# Reading an antibody interface on a DUF6471 protein

The target is a bacterial DUF6471 domain-containing protein, possibly just one domain of it. The binder is an antibody Fv with heavy (HC) and light (LC) variable domains.

Target sequence: MKMPEDWNQRATAILKSILTRRNIKYHELARMLNGIGIDETQGSISNKISRGTFSFAFFIQCMEVLNINEVRLD

Starting design: VH: EVQLVQSGAEVKKPGASVKVSCKASGYTSTAYLIHWVRQAPGQGLEWIGYIRPLDGKTTYRRKFQGRVTMTADTSTSTVYMELSSLRSEDTAVYYCARLEVTPNGLLLLYWGQGTLVTVSS VL: DVQVTQSPSSLSASVGDRVTITCRSSQSVEDEDLNNTISWYLHKPGKAPQLLIYEQTTRASGVPDRFSGSGSGTDFTLTISSLQPEDFATYYCQQSLSARLTFGQGTKVEIK

Predicted starting complex, target first:
């Protein structure tokens, strides 16, 4: 089992890879999250993703606005 | 088909309150924001605010802060907008509309039919 | 907050005329990536507003191709290439960097 920091970096990598594959920039993600009433900015999202400590609820909100129903962890 | 059906016209005196309903059908998600927009005679469209029916989160334009209250009843798929301390300049047609979300824009595609609120002595 | 200003406030035109309406948006001083988005609406008395254009240039379903949108940055344009009788209405631009929407003041297109 990897150290806790490895898990945070892995969470960051998973969310970043989804956004990159979908060609979604942070300001676009912020706009979409605001579209369902989640007050976000490009800067706040950048910080959350960089730390890798965002909640699972935040991750689900991201999947909701991206219309993603299934996520591969590899 | 998505539909938003609003309550009927209201006539009110200055100082009273009005509560307009907006019943949604044709979709099930409670995460879609419902916006309220009005048009007073001779004026343009004016954004009032929105409610998220899922949990009742609201955001209001500063002009209306303290006079507007939006609520949602998810069991009936209905949202409400209440405007208090009515003045003659609040005479307007009030619309509800559902916010559509894209990476490149937030837009109002589905609108209610409008509710005329007349404030007169 | 992002503000939008339309020009002109009103215009008179005849059926068949080409009509151009402009919308200028302000920029947020707090956001280094200022890609504002613009939608256009048509509004007739007694009817709900109708979405015409979203994402600056994309026509909504069922909107005739005489309606086109263009622009980028802070300057955006709605063009009606050949005005029809049903096009006499008030037109609004709308921006949305967030769910706090801002409408232009409107442009009334009247029959000459």
């Amino acid at each position: 089992m990897k150290m806790p920091e490895d898990w945070n970096q892995r969470a960051t990598a998973i969310l970043k890879s989804i956004l990159t594959r979908r060609n979604i920039k942070y300001h676009e993600l912020a706009r979409m999250l605001n579209g369902i009433g989640i007050d976000e900015t490009q800067g706040s999202i950048s910080n959350k993703i960089s730390r890798g400590t965002f909640s699972f609820a935040f991750f689900i909100q991201c999947m909701e606005v991206l219309n993603i129903n299934e996520v591969r962890l590899d | 088909e998505v539909q938003l059906v609003q309550s009927g016209a209201e006539v009110k005196k200055p100082g009273a309150s009005v509560k307009v309903s907006c019943k949604a059908s044709g979709y099930t998600s409670t995460a879609y924001l419902i916006h309220w927009v009005r048009q007073a005679p001779g004026q343009g469209l004016e954004w009032i605010g929105y409610i998220r029916p899922l949990d009742g989160k609201t955001t209001y334009r500063r002009k209306f802060q303290g006079r507007v209250t939006m609520t949602a009843d998810t069991s009936t798929s209905t949202v409400y907008m209440e405007l208090s301390s009515l003045r003659s300049e609040d005479t307007a047609v009030y619309y509800c509309a559902r916010l559509e979300v894209t990476p490149n824009g937030l837009l109002l595609l589905y609108w209610g039919q409008g509710t005329l609120v007349t404030v007169s002595s | 907050d992002v503000q939008v200003t339309q020009s002109p406030s009103s215009l008179s035109a005849s059926v068949g005329d080409r009509v151009t309406i402009t919308c200028r948006s302000s920029q947020s001083v707090e956001d280094e990536d200022l890609n504002n988005t613009i939608s256009w609406y048509l509004h007739k008395p007694g009817k709900a507003p109708q979405l015409l254009i979203y994402e600056q240039t994309t026509r909504a379903s069922g909107v005739p191709d005489r309606f086109s949108g263009s622009g980028s940055g802070t300057d955006f344009t709605l063009t009606i290439s050949s005005l029809q009788p049903e096009d006499f209405a008030t037109y609004y631009c709308q921006q949305s960097l967030s769910a706090r929407l801002t409408f232009g003041q409107g442009t009334k297109v009247e029959i000459k």

The site centres on a target helix carrying His27, Glu28, Arg31, Met32, Asn34, Gly35 and Ile36, followed by a loop from Gly37 to Asp39.

Numbering is sequential along each chain, not by an antibody scheme. Binder residues are marked HC or LC, and unmarked residues belong to the target. Every structure and binding outcome here is computed rather than measured.

## 1. LC Asp33His and LC Ala99Gln

Q: Is predicted binding better after LC Asp33His and LC Ala99Gln, or not?

A: Not better; it is about unchanged, and the start remains the running best. LC Gln99 hydrogen-bonds to Asn34 and rests against Gly37, where alanine only grazed Asn34. LC position 33 trades faint contacts with His27 and Gln42 for one with Thr41. Extra contacts need not add up to a gain.

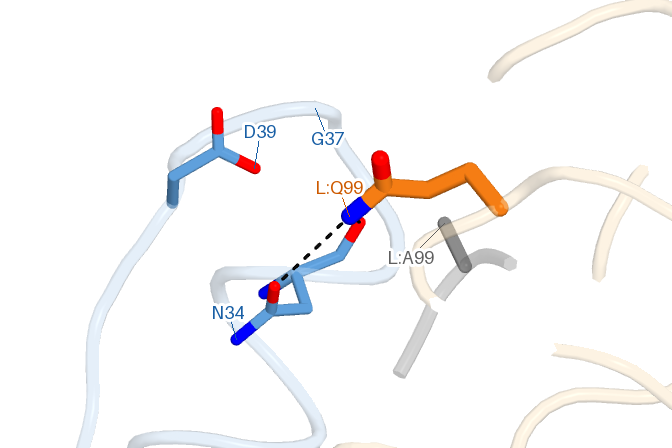
LC Ala99Gln near target Asn34, Gly37 and Asp39, with the old side chain gray, the new one orange and target residues blue. Throughout, dashed lines are the polar contacts of just the one model drawn; the text follows the consensus of the predictions, so the two can differ.

## 2. LC Thr37Tyr

Q: With LC Thr37Tyr, does the binder become less sticky in the model?

A: No, it is predicted to be stickier, and this mutant becomes the running best. Threonine in CDR-L1 hardly reaches Arg31, whereas tyrosine lies against it and forms a hydrogen bond. An aromatic ring with a polar tip plausibly suits arginine. HC Ser29 and HC Ala31 also pick up Glu64.

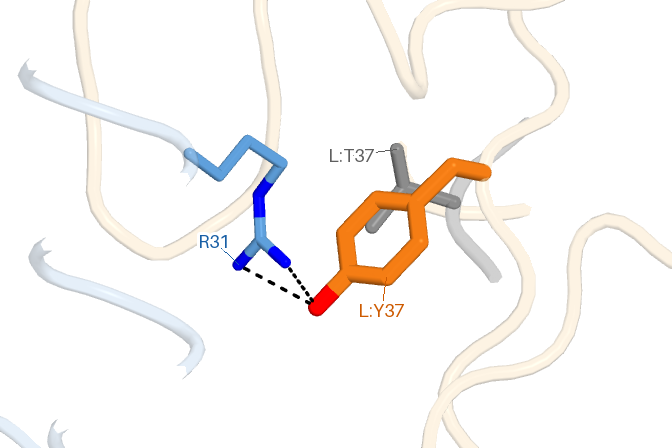
LC Thr37Tyr beside target Arg31.

## 3. HC Lys57Arg

Q: Can the HC Lys57Arg mutant out-bind the running best?

A: No, it is predicted to fall far short. This CDR-H2 lysine hydrogen-bonds to the Gly37 backbone, and with arginine no reliable complex emerges. The charge is conserved, so the broader tip may be the difficulty.

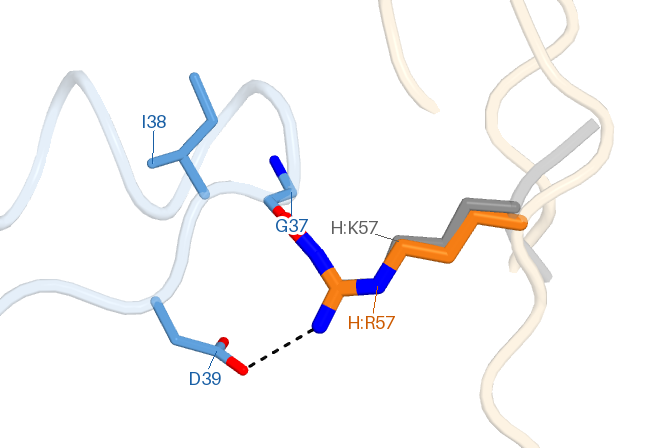
HC Lys57Arg near target Gly37, Ile38 and Asp39.

## 4. HC Leu33Ile

Q: Suppose HC Leu33Ile is introduced. What happens to binding?

A: Predicted binding decreases sharply. The CDR-H1 leucine covers Gly35, Ile36 and Gly37, and the mutant cannot be placed with confidence. Isoleucine is the same size but branches nearer the backbone, which suggests that shape matters at the end of this helix.

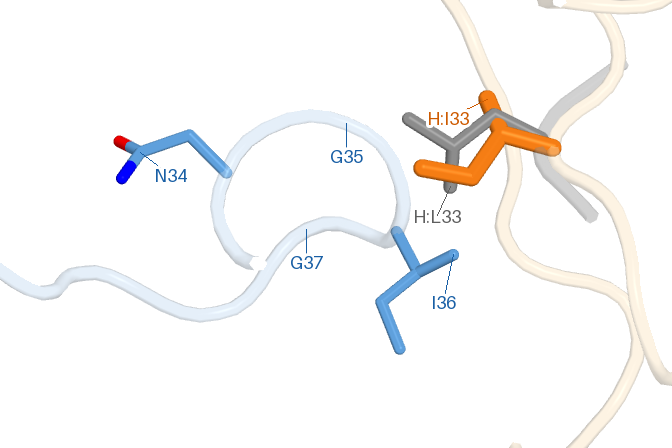
HC Leu33Ile, laid onto the earlier pose, with target Asn34 through Gly37.

## 5. HC Val101Tyr

Q: Is binding better after HC Val101Tyr, or not?

A: Better, yes, by prediction, and the substitution is carried forward. Valine in CDR-H3 touches Met32, Gly35 and Val65. Tyrosine keeps those and adds Ile36, probably covering this hydrophobic patch more fully. Nearby, HC Pro103 gains contact with Glu28.

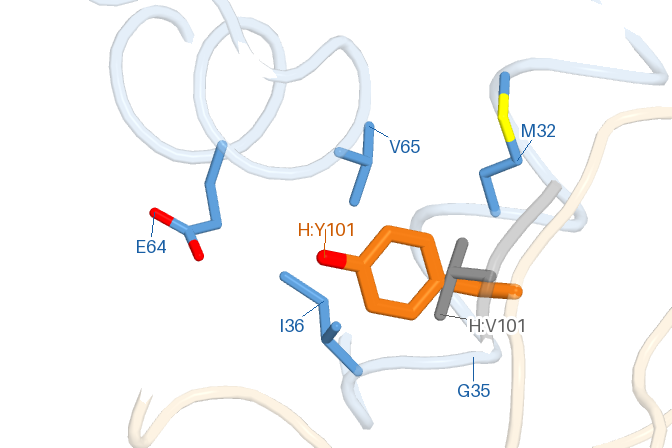
HC Val101Tyr among target Met32, Gly35, Ile36, Glu64 and Val65.

## 6. HC Tyr50Glu and LC Asp33Lys

Q: With HC Tyr50Glu and LC Asp33Lys, does the binder become less sticky?

A: Yes, it is predicted to be far less sticky, with no dependable bound arrangement. LC Asp33 in CDR-L1 forms a salt bridge with Lys25, which a lysine could repel, although it might suit nearby Glu28. In CDR-H2, an acid replaces a ring that skims Gly37. Either substitution, or both, could be responsible.

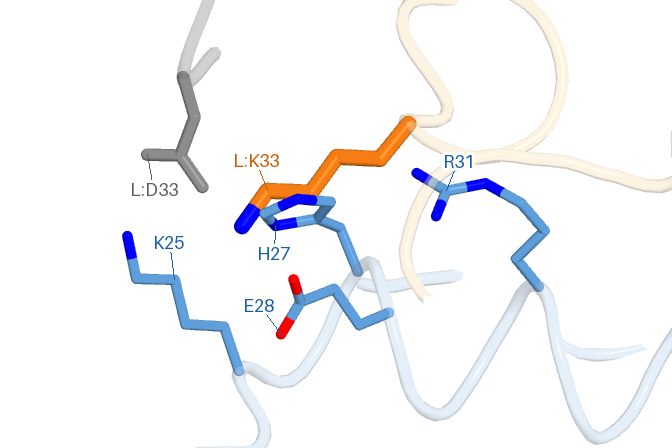
LC Asp33Lys, laid onto the earlier pose, with target Lys25, His27, Glu28 and Arg31.

## 7. HC Tyr50Asp

Q: Can the HC Tyr50Asp mutant out-bind the running best?

A: No, its computed binding falls far short. Tyrosine only brushes Gly37, and aspartate makes no lasting contact. HC Lys57 also leaves Gly37, and LC Asp31 loses a salt bridge with Arg31. The ring may help by supporting the binder's own loops.

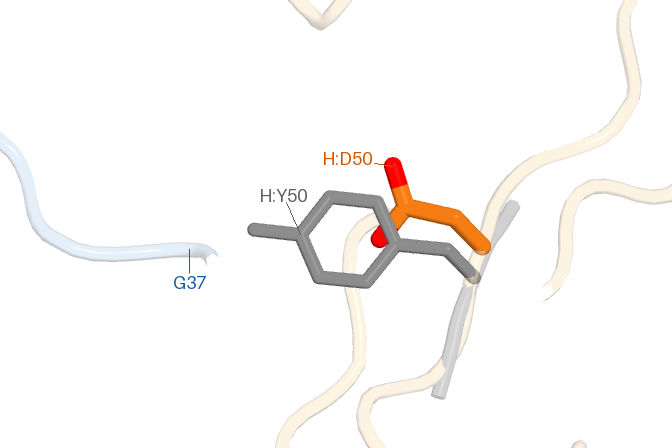
HC Tyr50Asp near target Gly37.

## 8. HC Leu106Asp

Q: What happens to binding if HC Leu106Asp is introduced?

A: Predicted binding drops steeply. This CDR-H3 leucine lies against Arg31 and Gly35, and the mutant's placement is uncertain. An acid beside arginine can look attractive, but the position seems to need nonpolar bulk.

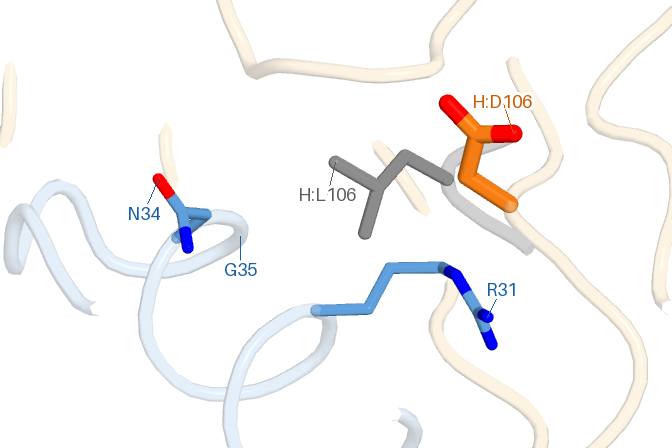
HC Leu106Asp, laid onto the earlier pose, with target Arg31, Asn34 and Gly35.

## 9. HC Leu99Val

Q: Is binding better after HC Leu99Val, or not?

A: Not better; it is predicted to be worse. Leucine reaches from CDR-H3 to Gly35, and valine appears too short to do so. Although CDR-H1 gains contacts, HC Arg52 loses its hydrogen bond to the Gly37 backbone and HC Tyr101 comes away from Met32.

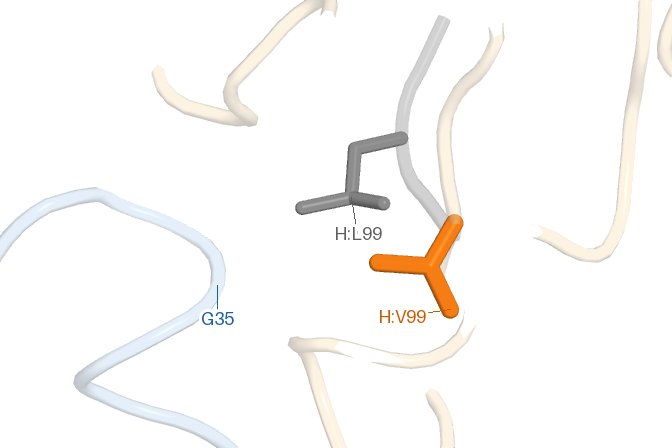
HC Leu99Val near target Gly35.

## 10. HC Tyr50Gln

Q: With HC Tyr50Gln, does the binder become less sticky toward the target?

A: Yes, much less sticky in the prediction. Without the ring at the edge of Gly37, the model finds no convincing complex. Glutamine is neutral, so negative charge alone is unlikely to explain the losses at this position.

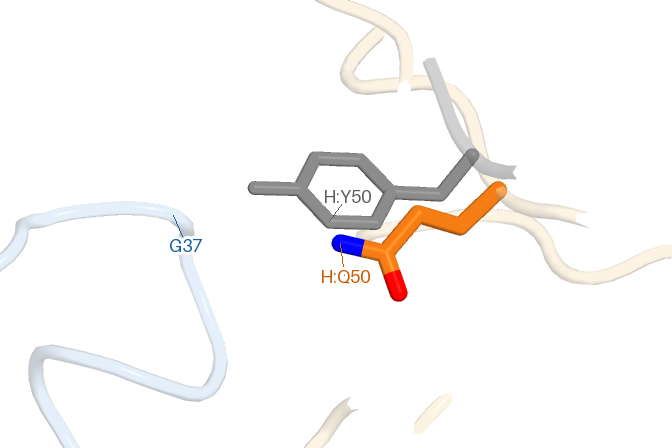
HC Tyr50Gln near target Gly37.

## 11. HC Leu33Tyr

Q: Can the HC Leu33Tyr mutant out-bind the running best?

A: No, it is expected to fall far short. Leucine's fit over Gly35, Ile36 and Gly37 gives way to an uncertain pose. Tyrosine may be too bulky, and together with isoleucine it points to a narrow shape requirement.

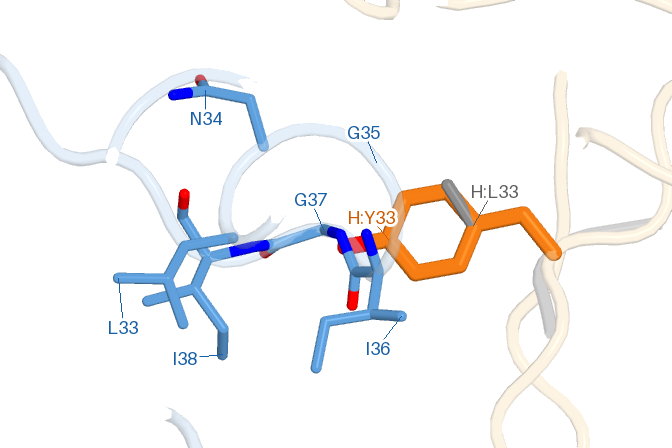
HC Leu33Tyr, laid onto the earlier pose, with target Leu33 through Ile38.

## 12. HC Asn104Arg and HC Leu107Phe

Q: Suppose HC Asn104Arg and HC Leu107Phe go in together. What happens to binding?

A: Predicted binding increases, and both CDR-H3 substitutions join the running best. HC Arg104 forms a salt bridge with Glu28, where asparagine had no regular partner, though HC Pro103 loses its backbone hydrogen bond to Arg31. HC position 107 makes no stable target contact before or after. The salt bridge is a plausible explanation, but neither substitution is tested alone.

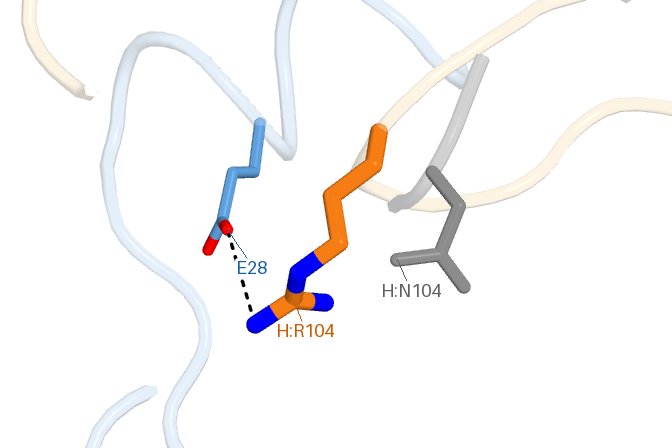
HC Asn104Arg beside target Glu28.

## 13. HC Tyr50Gln in a new background

Q: Is binding better after HC Tyr50Gln in this running best, or not?

A: Not better; the prediction is worse. This time a complex can be modelled, but glutamine does not keep tyrosine's light touch on Gly37. Hydrogen bonds gained by HC Lys57 and HC Pro103 do not compensate. Direct contacts explain little here, again suggesting a supporting role for the ring.

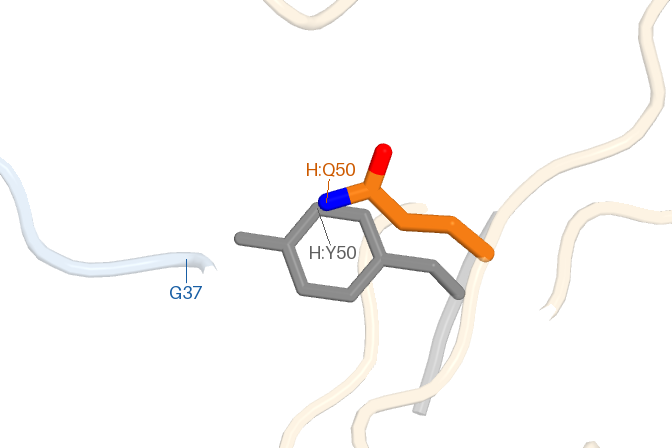
HC Tyr50Gln with target Gly37.

## 14. HC Leu33Ile and HC Leu99Thr

Q: With HC Leu33Ile and HC Leu99Thr, does the binder become less sticky?

A: Yes, it is modelled as far less sticky. Both leucines press on Gly35, whereas HC Ile33 retains only Ile36 and Gly37, and HC Thr99 merely grazes Gly35. The CDR-H1 contacts with Glu64 also vanish, though HC Lys57 gains a salt bridge with Asp39. Uncovering Gly35 is a likely cost.

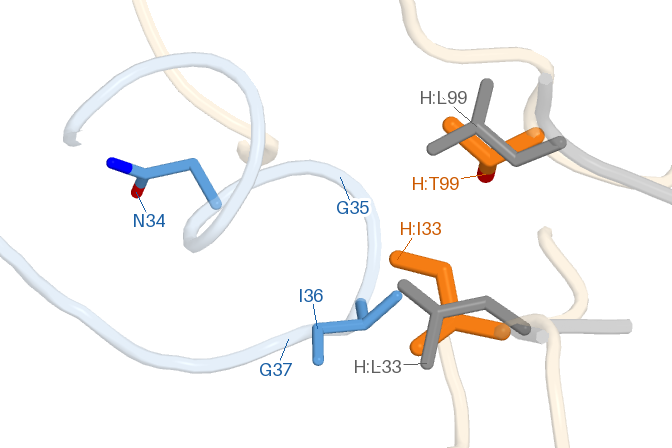
HC Leu33Ile and HC Leu99Thr with target Asn34 through Gly37.

## 15. LC Glu32Asp

Q: Can the LC Glu32Asp mutant out-bind the running best?

A: No, it roughly ties in the prediction and is not carried forward. The shorter acid in CDR-L1 loses glutamate's contact with His27, and LC Asp33 stops packing against Lys25. These contacts at the rim seem to contribute little.

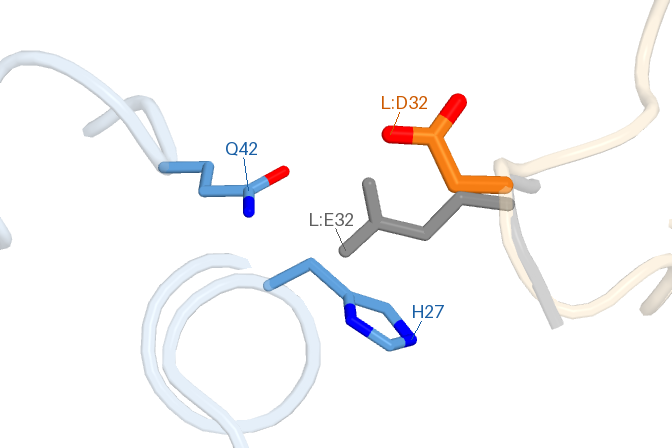
LC Glu32Asp near target His27 and Gln42.

## 16. HC Tyr101Ile

Q: What happens to binding when HC Tyr101Ile is introduced?

A: Predicted binding decreases. Isoleucine still meets Met32 and Gly35 but gives up Ile36 and Val65. As with the original valine, being hydrophobic appears to be less useful without the ring's reach.

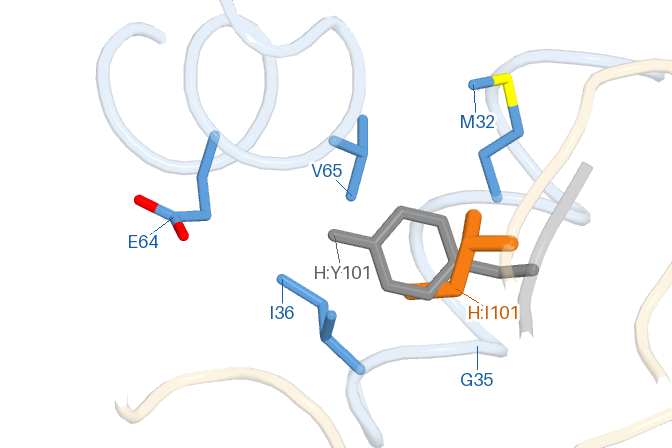
HC Tyr101Ile among target Met32, Gly35, Ile36, Glu64 and Val65.

## 17. HC Tyr101Gly and LC Tyr37Met

Q: Is binding better after HC Tyr101Gly and LC Tyr37Met, or not?

A: Not better; it is predicted to be far worse. Glycine leaves the hydrophobic patch nearly bare, just skimming Met32 and Gly35. Methionine still lies against Arg31 but lacks the hydrogen bond. Both losses may count, and their shares cannot be separated.

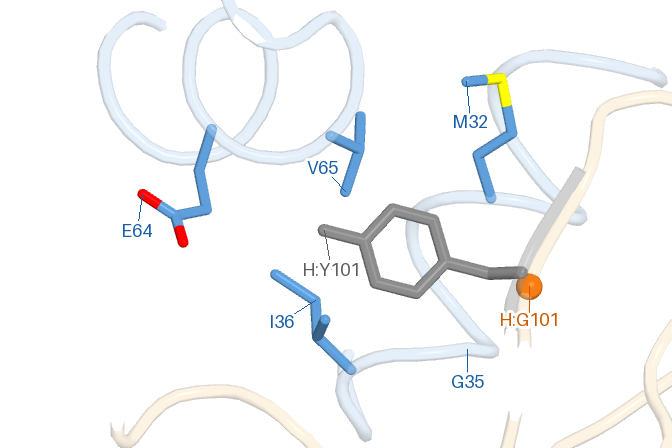
HC Tyr101Gly among target Met32, Gly35, Ile36, Glu64 and Val65.

## 18. HC Tyr101Asn and HC Pro103Gln

Q: With HC Tyr101Asn and HC Pro103Gln, does the binder become less sticky?

A: Yes, far less sticky by prediction. HC Asn101 hydrogen-bonds to the Met32 backbone but loses Ile36 and Val65. HC Gln103 makes hydrogen bonds with Asn23, Glu28 and Arg31 but gives up proline's contact with Met32. The polar gains apparently cannot replace nonpolar packing, and removing proline may also loosen CDR-H3.

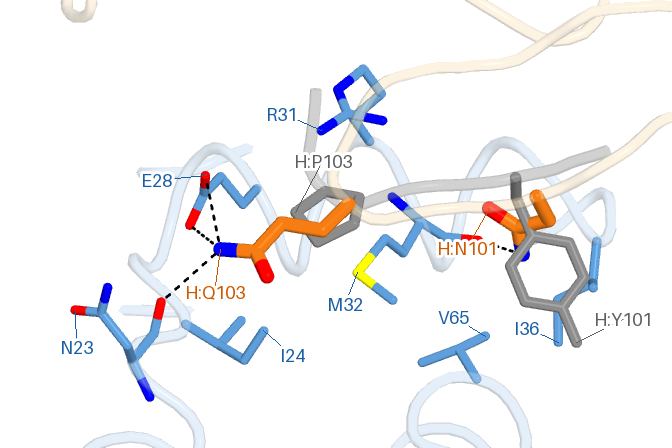
HC Tyr101Asn and HC Pro103Gln with target Asn23, Ile24, Glu28, Arg31, Met32, Ile36 and Val65.

## What this target wants from a binder

The overall best is mutant 12, which carries LC Thr37Tyr, HC Val101Tyr, HC Asn104Arg and HC Leu107Phe. Its predicted binding is far better than the start's, and its interface is modelled with confidence.

Final design: VH: EVQLVQSGAEVKKPGASVKVSCKASGYTSTAYLIHWVRQAPGQGLEWIGYIRPLDGKTTYRRKFQGRVTMTADTSTSTVYMELSSLRSEDTAVYYCARLEYTPRGLFLLYWGQGTLVTVSS VL: DVQVTQSPSSLSASVGDRVTITCRSSQSVEDEDLNNYISWYLHKPGKAPQLLIYEQTTRASGVPDRFSGSGSGTDFTLTISSLQPEDFATYYCQQSLSARLTFGQGTKVEIK

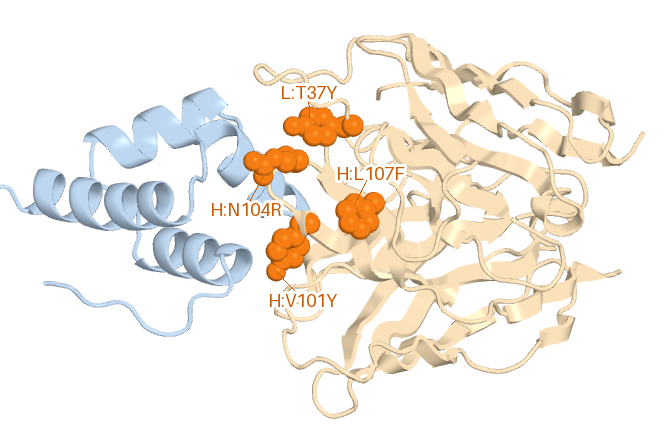
The final complex, with the target pale blue, the binder pale orange and side chains that differ from the start as orange spheres.

The predictions favor close nonpolar cover around Gly35, where the lack of a side chain lets a binder approach the backbone. Leucines at HC positions 33, 99 and 106 supply it. Beside them, the large ring of HC Tyr101 spans Met32, Ile36 and Val65, while HC Pro103 meets Ile24, Glu28 and Met32.

Around this core, the favored design has LC Tyr37 against Arg31, HC Lys57 beside Gly37, and the untested HC Arg52 bonded to the backbone of Ile36 and Gly37. HC Arg104 pairs with Glu28, though its benefit is seen only alongside HC Phe107. HC Tyr50 is worth keeping despite its slight contact.

The predictions disfavor reshaping, shortening or charging the core leucines, shrinking HC Tyr101, swapping HC Lys57 for arginine, and replacing HC Tyr50 with an acid or amide. They also argue against gaining hydrogen bonds at the expense of hydrophobic packing.